Nanobody Variants Against a Type 11 Methyltransferase

Our target was methyltransferase type 11 from Cyanobacteriota.

Target sequence: MHPEDVSLHQMNPLQRFSDRASDYARYRPSYPAAAIDKILAGLTPSDLVAADVGAGTGISARLLAERGVHVYALEPNQAMRLAATPHPLVTFFAGTAEQTELPYQSLDLVTCFQSFHWFSPQPTLWEFQRILKPSGRLALIWNHLDPSDPFTGSYRRLLQIASNHHPAMDRHNPTAQLLQHPRFGAVEQTQFTNWQNLDWQGLLGRMQSTSYVPKQGPALEQLLVDLSGLYAQFANAQGLVSLVLITQVYLSQTRESLQPDC

Starting nanobody sequence: EVQLVESGGGLVQPGGSLTLSCAASGSISSSISMAWYRQAPGKKRELVAGIGSDGDLAYADSVKGRFTISRDNAKNSVYLQMNSLRAEDTAVYYCAVKGWSVPPDRHWGQGTLVTVSS

This is the structural model for those sequences.
Amino acid sequence: MHPEDVSLHQMNPLQRFSDRASDYARYRPSYPAAAIDKILAGLTPSDLVAADVGAGTGISARLLAERGVHVYALEPNQAMRLAATPHPLVTFFAGTAEQTELPYQSLDLVTCFQSFHWFSPQPTLWEFQRILKPSGRLALIWNHLDPSDPFTGSYRRLLQIASNHHPAMDRHNPTAQLLQHPRFGAVEQTQFTNWQNLDWQGLLGRMQSTSYVPKQGPALEQLLVDLSGLYAQFANAQGLVSLVLITQVYLSQTRESLQPDC
Amino acid sequence: EVQLVESGGGLVQPGGSLTLSCAASGSISSSISMAWYRQAPGKKRELVAGIGSDGDLAYADSVKGRFTISRDNAKNSVYLQMNSLRAEDTAVYYCAVKGWSVPPDRHWGQGTLVTVSS
């Protein structure tokens, strides 16, 4: 054994994190019940058929299904679909946002949780209009780290430095895209506070689950040092820190086409 | 044409038990999920329990540990064993079949009343 071989020692911790990449979904934030209530406000969930577009492993689809909604979870990545926890009211399809393969006017609700920014905006909105019933609802949802919380703000800054200020950290606001589309009505925005309580392993898993964080190299090594210090500063007596999130919900609905000039 | 017939509802004392049954008749063209919903007076219809074609289960938090859903595929039937019944469980209970086809193949029963009263 070479006790001063820092390279071998470092590779063992990094290998262990990589080997546990399948636990990534355990450390992703969920969504607050109040946000789901807002998405479903004024509707009767047992009567609804929804598409959750970009569903990943089905976290958001299951939140809707828990309310009794029948959900088509659209996710083109087969590995994500196969890793999903099943729910009796969720059916996975491979369709894309731009081409869902769902029938014309078959849906009461279309949702995107952390997904709409990956899609071509205008082709996607035309496909959503096609599959939604008249006055059908569109909901677009994001979780953002709240920079005003002392721990969360410091955590976000560490990620910014390690990722060289990657633009994927920017907030998403679809309002202009929705207002430009002739078939979507006024946009209602609502915010909700959310949080994750995490121990050290959970905080590492949360950080590793972030797509723009380096997977290896000196930037990751420095991030691990700085994150360990930040965790020690903020952990409570139970060894927990809280990441504070703002969940933003944007609602719109389909509207009648504009009347011809005549 | 699919018909769903619920049975087993009735009046029961708090702490008692009931078993609800739902039999599906007619032609069902694909793998299905079966579920129980309930609607109490003045409330929206809510999911109680679901069971998928592969045996995957879902329960509302309010009924976990007290209710058990099961199915008999040979009989196209779904059952809800309700134990430790409470006044809050008073509702009309609906059986539902949810097909996984496109468009959705959805069917509802007529409902069976469960009353939990001393």
């Amino acid at each position: 054994m070479h006790p001063e071989d820092v390279s071998l020692h470092q590779m063992n911790p990094l290998q262990r994190f990589s080997d546990r990449a399948s636990d990534y979904a355990r450390y992703r934030p969920s969504y607050p019940a109040a946000a789901i209530d807002k998405i479903l406000a004024g509707l009767t969930p047992s009567d609804l058929v929804a598409a959750d577009v970009g569903a990943g492993t089905g976290i958001s689809a299951r939140l809707l299904a828990e309310r009794g909604v029948h959900v088509y979870a659209l996710e083109p990545n087969q590995a994500m679909r196969l890793a999903a926890t099943p729910h009796p009211l969720v059916t996975f399809f491979a369709g894309t946002a731009e081409q869902t393969e769902l029938p014309y006017q078959s849906l009461d609700l279309v949702t995107c949780f952390q997904s709409f920014h990956w899609f071509s905006p205008q082709p996607t909105l035309w496909e959503f209009q096609r599959i939604l019933k008249p006055s059908g609802r569109l909901a677009l949802i994001w979780n953002h780290l709240d920079p005003s919380d002392p721990f969360t703000g410091s955590y976000r800054r560490l990620l910014q430095i390690a990722s060289n200020h990657h633009p994927a950290m920017d907030r998403h606001n679809p309002t202009a895209q929705l207002l430009q589309h002739p078939r979507f009505g006024a946009v209602e925005q609502t915010q909700f506070t959310n949080w994750q309580n995490l121990d050290w392993q959970g905080l590492l898993g949360r950080m590793q689950s972030t797509s723009y964080v380096p997977k290896q190299g000196p930037a990751l090594e420095q991030l691990l040092v700085d994150l360990s210090g930040l965790y020690a500063q903020f952990a409570n007596a139970q060894g927990l820190v809280s990441l504070v999130l703002i969940t933003q919900v944007y609602l719109s609905q389909t509207r009648e086409s504009l009347q011809p000039d005549c | 044409e699919v018909q769903l017939v619920e049975s087993g509802g009735g009046l029961v004392q708090p702490g008692g038990s009931l078993t609800l049954s739902c039999a599906a008749s007619g032609s069902i063209s694909s793998s299905i999920s079966m579920a129980w919903y309930r609607q109490a007076p003045g409330k929206k219809r809510e999911l109680v329990a679901g069971i998928g074609s592969d045996g995957d289960l879902a329960y509302a938090d309010s009924v976990k540990g007290r209710f058990t859903i099961s199915r008999d595929n040979a009989k196209n039937s779904v059952y809800l064993q309700m134990n430790s019944l409470r006044a809050e469980d008073t509702a009309v209970y609906y059986c539902a079949v949810k097909g996984w086809s496109v468009p959705p193949d959805r069917h509802w029963g007529q409902g069976t009343l469960v009353t939990v009263s001393s």

Every structure and outcome here was computed, and none has been confirmed by experiment.

In the first trial, the I32D/S101I/D105S change was predicted to help binding, and it gave us a new running best. Position 32, in the binder's CDR1, had no consistent target contact before or after. In CDR3, Ser101 had made a backbone hydrogen bond to the target's Tyr72, which Ile101 only grazed, while Ser105 came just within reach of the target's His70. These faint contacts did not explain the gain.

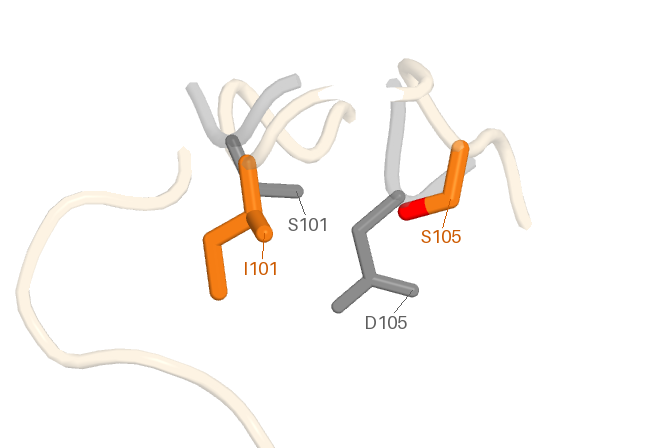
S101I and D105S are shown with old side chains gray and new ones orange; target residues, blue in the close-ups, are too distant to appear here. Throughout, dashed lines are the polar contacts of just the one model drawn; the text counts only contacts that most of the models share.

It seemed that W100I/P104L, when placed in the running best, was highly unfavorable to predicted binding. Both positions lay in CDR3. The binder's Trp100 had spread across the target's His70, Val71, Tyr72, Leu89, Val90 and Thr91, and Pro104 had rested against the target's Val49 and Tyr72. The variant could not be placed reliably on the target, and we could not tell which substitution was responsible.

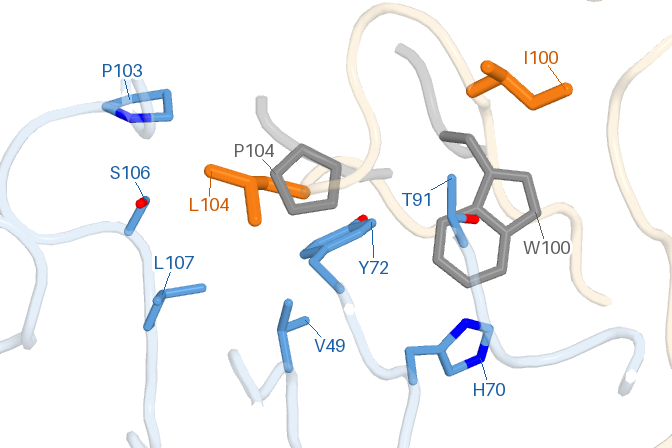
W100I and P104L are shown with target residues including Val49, His70, Tyr72 and Thr91.

We looked next at I51R/L57I/W100M, and the prediction was reduced binding. The two CDR2 positions, 51 and 57, only brushed the target's Pro88 in either form. The binder's Met100 kept much of the tryptophan's footprint but lost the target's Val71 and Tyr72. That loss may have mattered, since nothing replaced it, though the CDR2 substitutions could also have contributed.

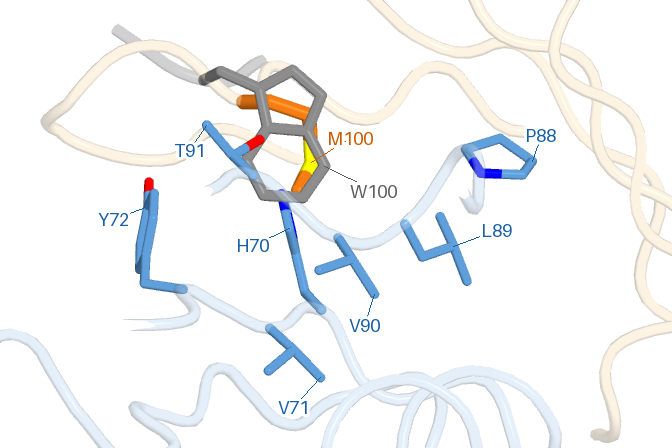
W100M is shown with the target's His70 to Tyr72 and Pro88 to Thr91.

The A58V change was predicted to hurt binding severely. Ala58, in the binder's CDR2, had sat against His87 and Pro88 in a target loop, and with valine there was no dependable model of the complex. Valine adds just two methyl groups, but it branches right beside the backbone. A reasonable inference is that this spot had little room to spare.

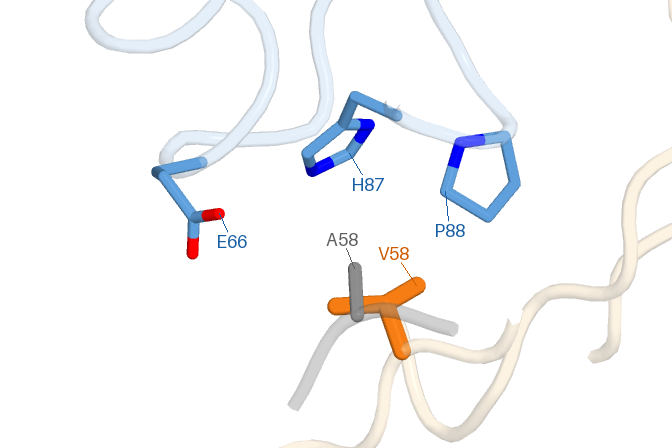
A58V is shown with the target's Glu66, His87 and Pro88.

Placed in the running best, D56V/A58Q appeared strongly unfavorable to modelled binding. The binder's Asp56 had leaned on the target's Pro86, next to the stretch that met Ala58, and the variant had no trustworthy placement. A long glutamine at 58 would fit the crowding explanation, although exchanging a charged aspartate for a nonpolar valine may have had its own cost.

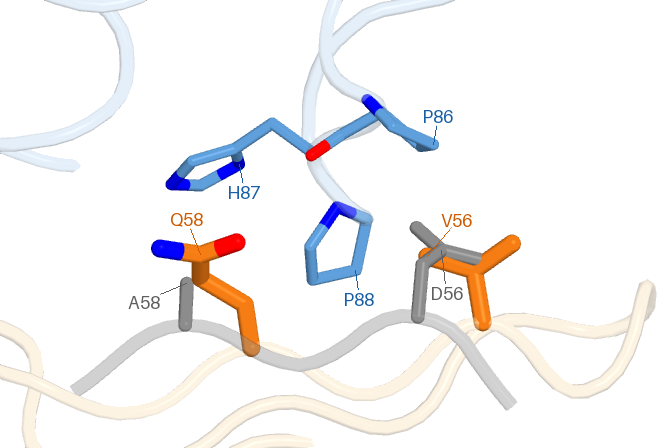
D56V and A58Q are shown with the target's Pro86, His87 and Pro88.

Then came L57I/W100L/I101Y, and the prediction was much weaker binding. The binder's Leu57 and Ile101 had made only glancing contact with the target's Pro88 and Tyr72, respectively, whereas Trp100 had covered a broad patch. Leucine offers neither that breadth nor a polar group, but with three substitutions and an uncertain complex, the cause stayed open.

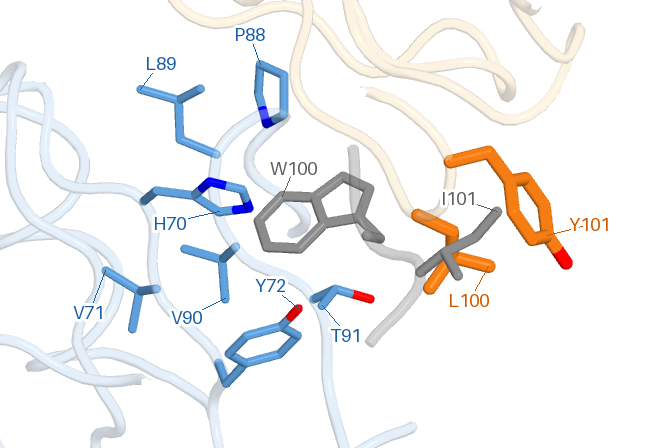
W100L and I101Y, laid onto the earlier design's pose, are shown with the target's His70 to Tyr72 and Pro88 to Thr91.

The W100Q/R106I change was predicted to help binding, and both CDR3 substitutions were carried forward. Gln100 exchanged the tryptophan's broad packing for a hydrogen bond to the target's Thr91, a natural pairing of amide and hydroxyl. Arg106 had hydrogen-bonded to the target backbone at Asp47 and Leu48, while Ile106 settled against the target's Val49 and His70.

The binder's framework gained contacts too. Tyr37 formed a hydrogen bond to the target's His70, and Arg45 formed one to the target's Ser46, along with a salt bridge to Asp47. Perhaps removing one arginine freed that aspartate for the other, but this trial alone could not divide the credit.

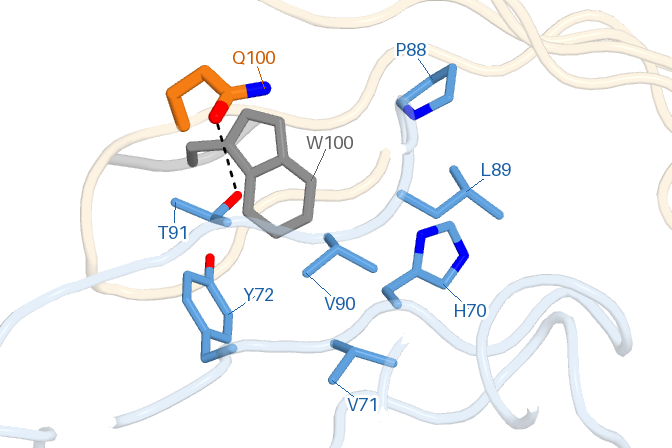
W100Q is shown with target residues including His70, Tyr72, Leu89 and Thr91.

It seemed that K98Y, in this new running best, was very unfavorable to predicted binding. Lys98, in CDR3, had lain along the target's His70 and Leu89 and hydrogen-bonded to Thr91. Tyrosine kept the packing but lost the bond. The bonds from the binder's Tyr37 to His70 and from its Gln100 to Thr91 vanished as well. A rigid ring probably disturbed a polar network that the slender, flexible lysine could fit into.

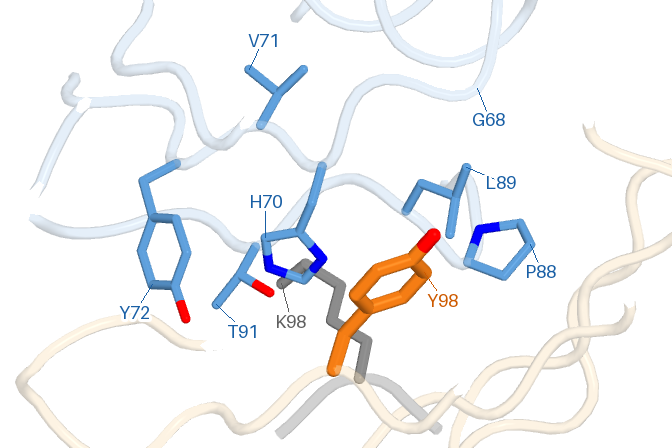
K98Y is shown with target residues including His70, Leu89 and Thr91.

We turned to A58S/Q100Y/P104A, where the prediction was sharply reduced binding. This altered the binder's contacts with the target's His87 and Pro88, with Thr91, and with Val49 and Tyr72, all at once. No convincing arrangement of the complex emerged, so we could not blame any one substitution.

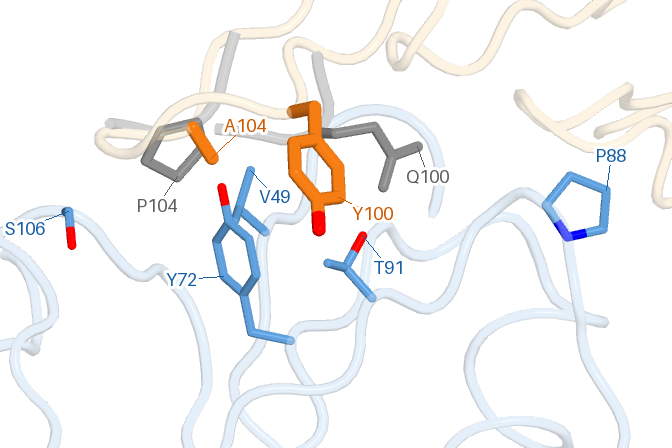
Q100Y and P104A are shown with target residues including Val49, Tyr72, Pro88 and Thr91.

The Q100L change was predicted to hurt binding. The binder's Leu100 still touched the target's Thr91, but the hydrogen bond was gone. Leucine and glutamine are roughly alike in size, so this single substitution suggested that the amide mattered, and that simply filling the space was not enough.

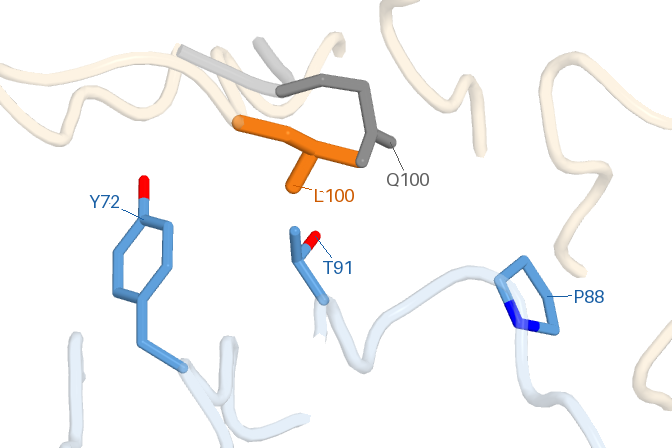
Q100L is shown with the target's Tyr72, Pro88 and Thr91.

In the running best, S33Y/G50F looked deeply unfavorable to computed binding. Ser33, in CDR1, had nestled against the target's Pro88 and hydrogen-bonded to its backbone, while Gly50, in CDR2, had skimmed the same proline. Two aromatic rings in place of such small residues may have filled the space the target loop occupied, though the variant's placement was too uncertain to show it.

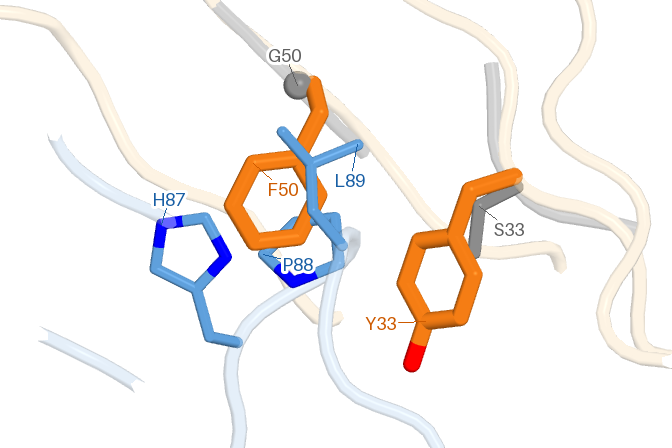
S33Y and G50F, laid onto the earlier design's pose, are shown with the target's His87, Pro88 and Leu89.

For P104M, the prediction was enhanced binding, and this variant became the running best. The binder's Met104 kept the proline's contacts with the target's Val49 and Tyr72, reached His70, and added a backbone hydrogen bond to Tyr72. Proline restricts the backbone and has no amide hydrogen to donate. Replacing it plausibly let CDR3 bond to the target strand while a flexible side chain followed the surface.

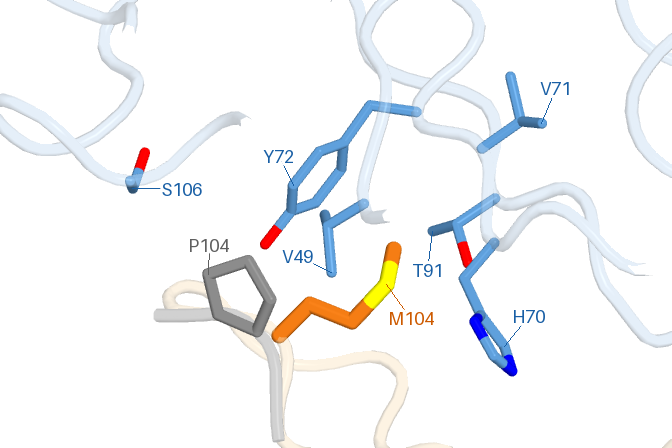
P104M is shown with target residues including Val49, His70 and Tyr72.

The I51S/L57R/M104F change was predicted to hurt binding. The binder's Phe104 kept the methionine's contacts, backbone bond included, and extended to the target's Val71, Thr91 and Phe93. Binder positions 51 and 57 remained at the fringe of the target's Pro88. So the footprint grew while the design got worse, which the contacts did not explain. Either the ring or the CDR2 substitutions could have been at fault.

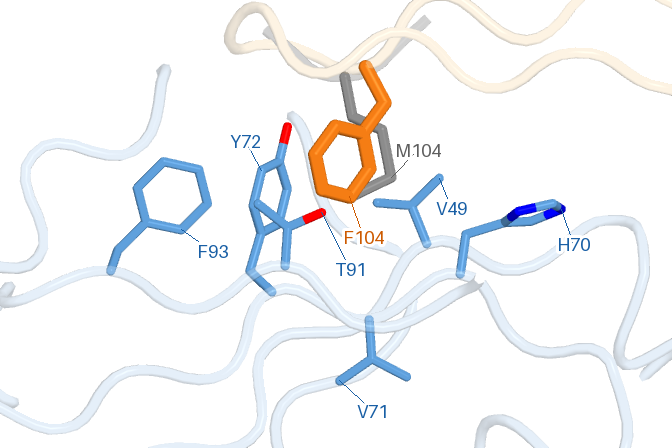
M104F is shown with the target's Val49, His70, Val71, Tyr72, Thr91 and Phe93.

It seemed that Q100W, when placed in the running best, was highly unfavorable to predicted binding. The restored tryptophan did not recover its earlier footprint. It lay against the target's Thr91 without a hydrogen bond, and a new bond from the binder's Lys98 to the backbone of the target's Leu89 did not compensate. As with Q100L, the likely lesson was that this setting favored a compact polar partner for Thr91.

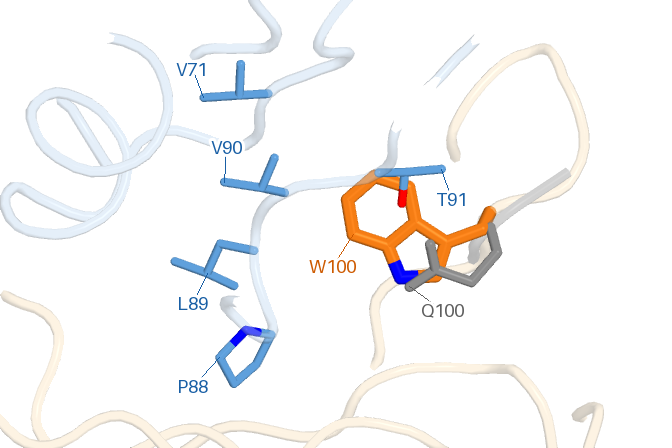
Q100W is shown with the target's Val71 and Pro88 to Thr91.

We looked at K98W/V102M, and the prediction was greatly reduced binding. Val102, in CDR3, had fitted against the target's Tyr72, Phe93 and Pro103, a largely nonpolar patch. The variant gave no reliable complex. Trouble from a bulky ring at binder position 98 would agree with K98Y, but the longer methionine at 102 could not be ruled out.

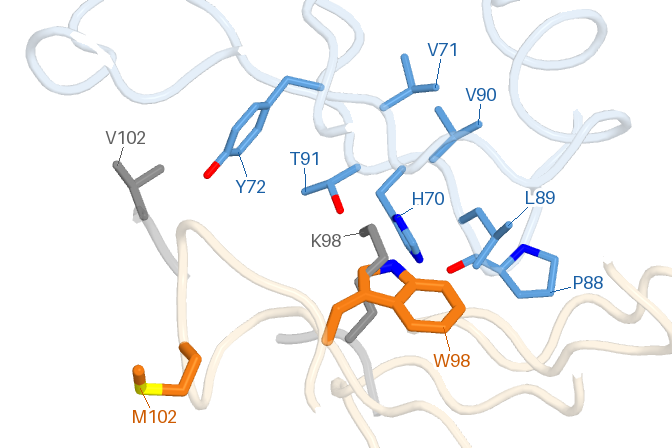
K98W and V102M, laid onto the earlier design's pose, are shown with the target's His70 to Tyr72 and Pro88 to Thr91.

The best design overall carried I32D/W100Q/S101I/P104M/D105S/R106I. It ranked far above the start in predicted binding, and its interface was modelled with moderate confidence.

Final nanobody sequence: EVQLVESGGGLVQPGGSLTLSCAASGSISSSDSMAWYRQAPGKKRELVAGIGSDGDLAYADSVKGRFTISRDNAKNSVYLQMNSLRAEDTAVYYCAVKGQIVPMSIHWGQGTLVTVSS

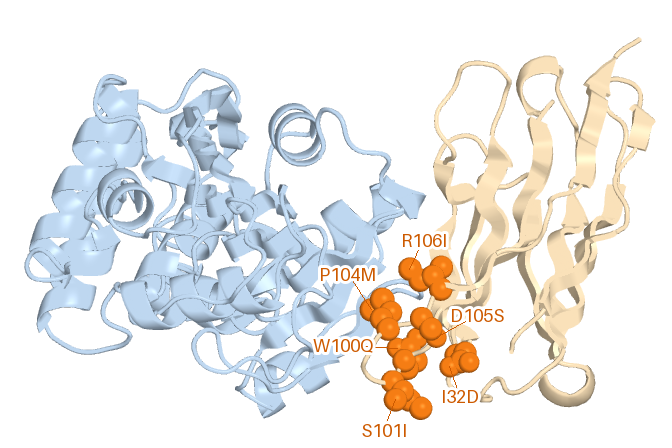
The whole final complex is shown with the target pale blue, the binder pale orange, and side chains that differ from the start as orange spheres.

So what did this target want from a binder? Along the target's strands, the predictions favored flexible polar side chains in CDR3, Lys98 and Gln100, both bonding to Thr91. They favored methionine over proline at binder position 104, against the target's Val49, His70 and Tyr72. The binder's Val102 and Ile106 supplied nonpolar contacts nearby, though neither was tested alone.

At the target loop from Pro86 to Pro88, the predictions favored keeping the binder's residues small, most clearly Ala58 and more tentatively Ser33 and Gly50, with Asp56 alongside. The framework's Tyr37, Lys44, Arg45, Leu47 and Trp108 completed the interface, including the salt bridge to the target's Asp47, but were never varied.

The predictions argued against aromatic rings at binder position 98, against replacing Gln100 with leucine or tryptophan, and against added bulk facing the target's Pro88. On this surface, they tended to favor well-placed hydrogen bonds over larger side chains.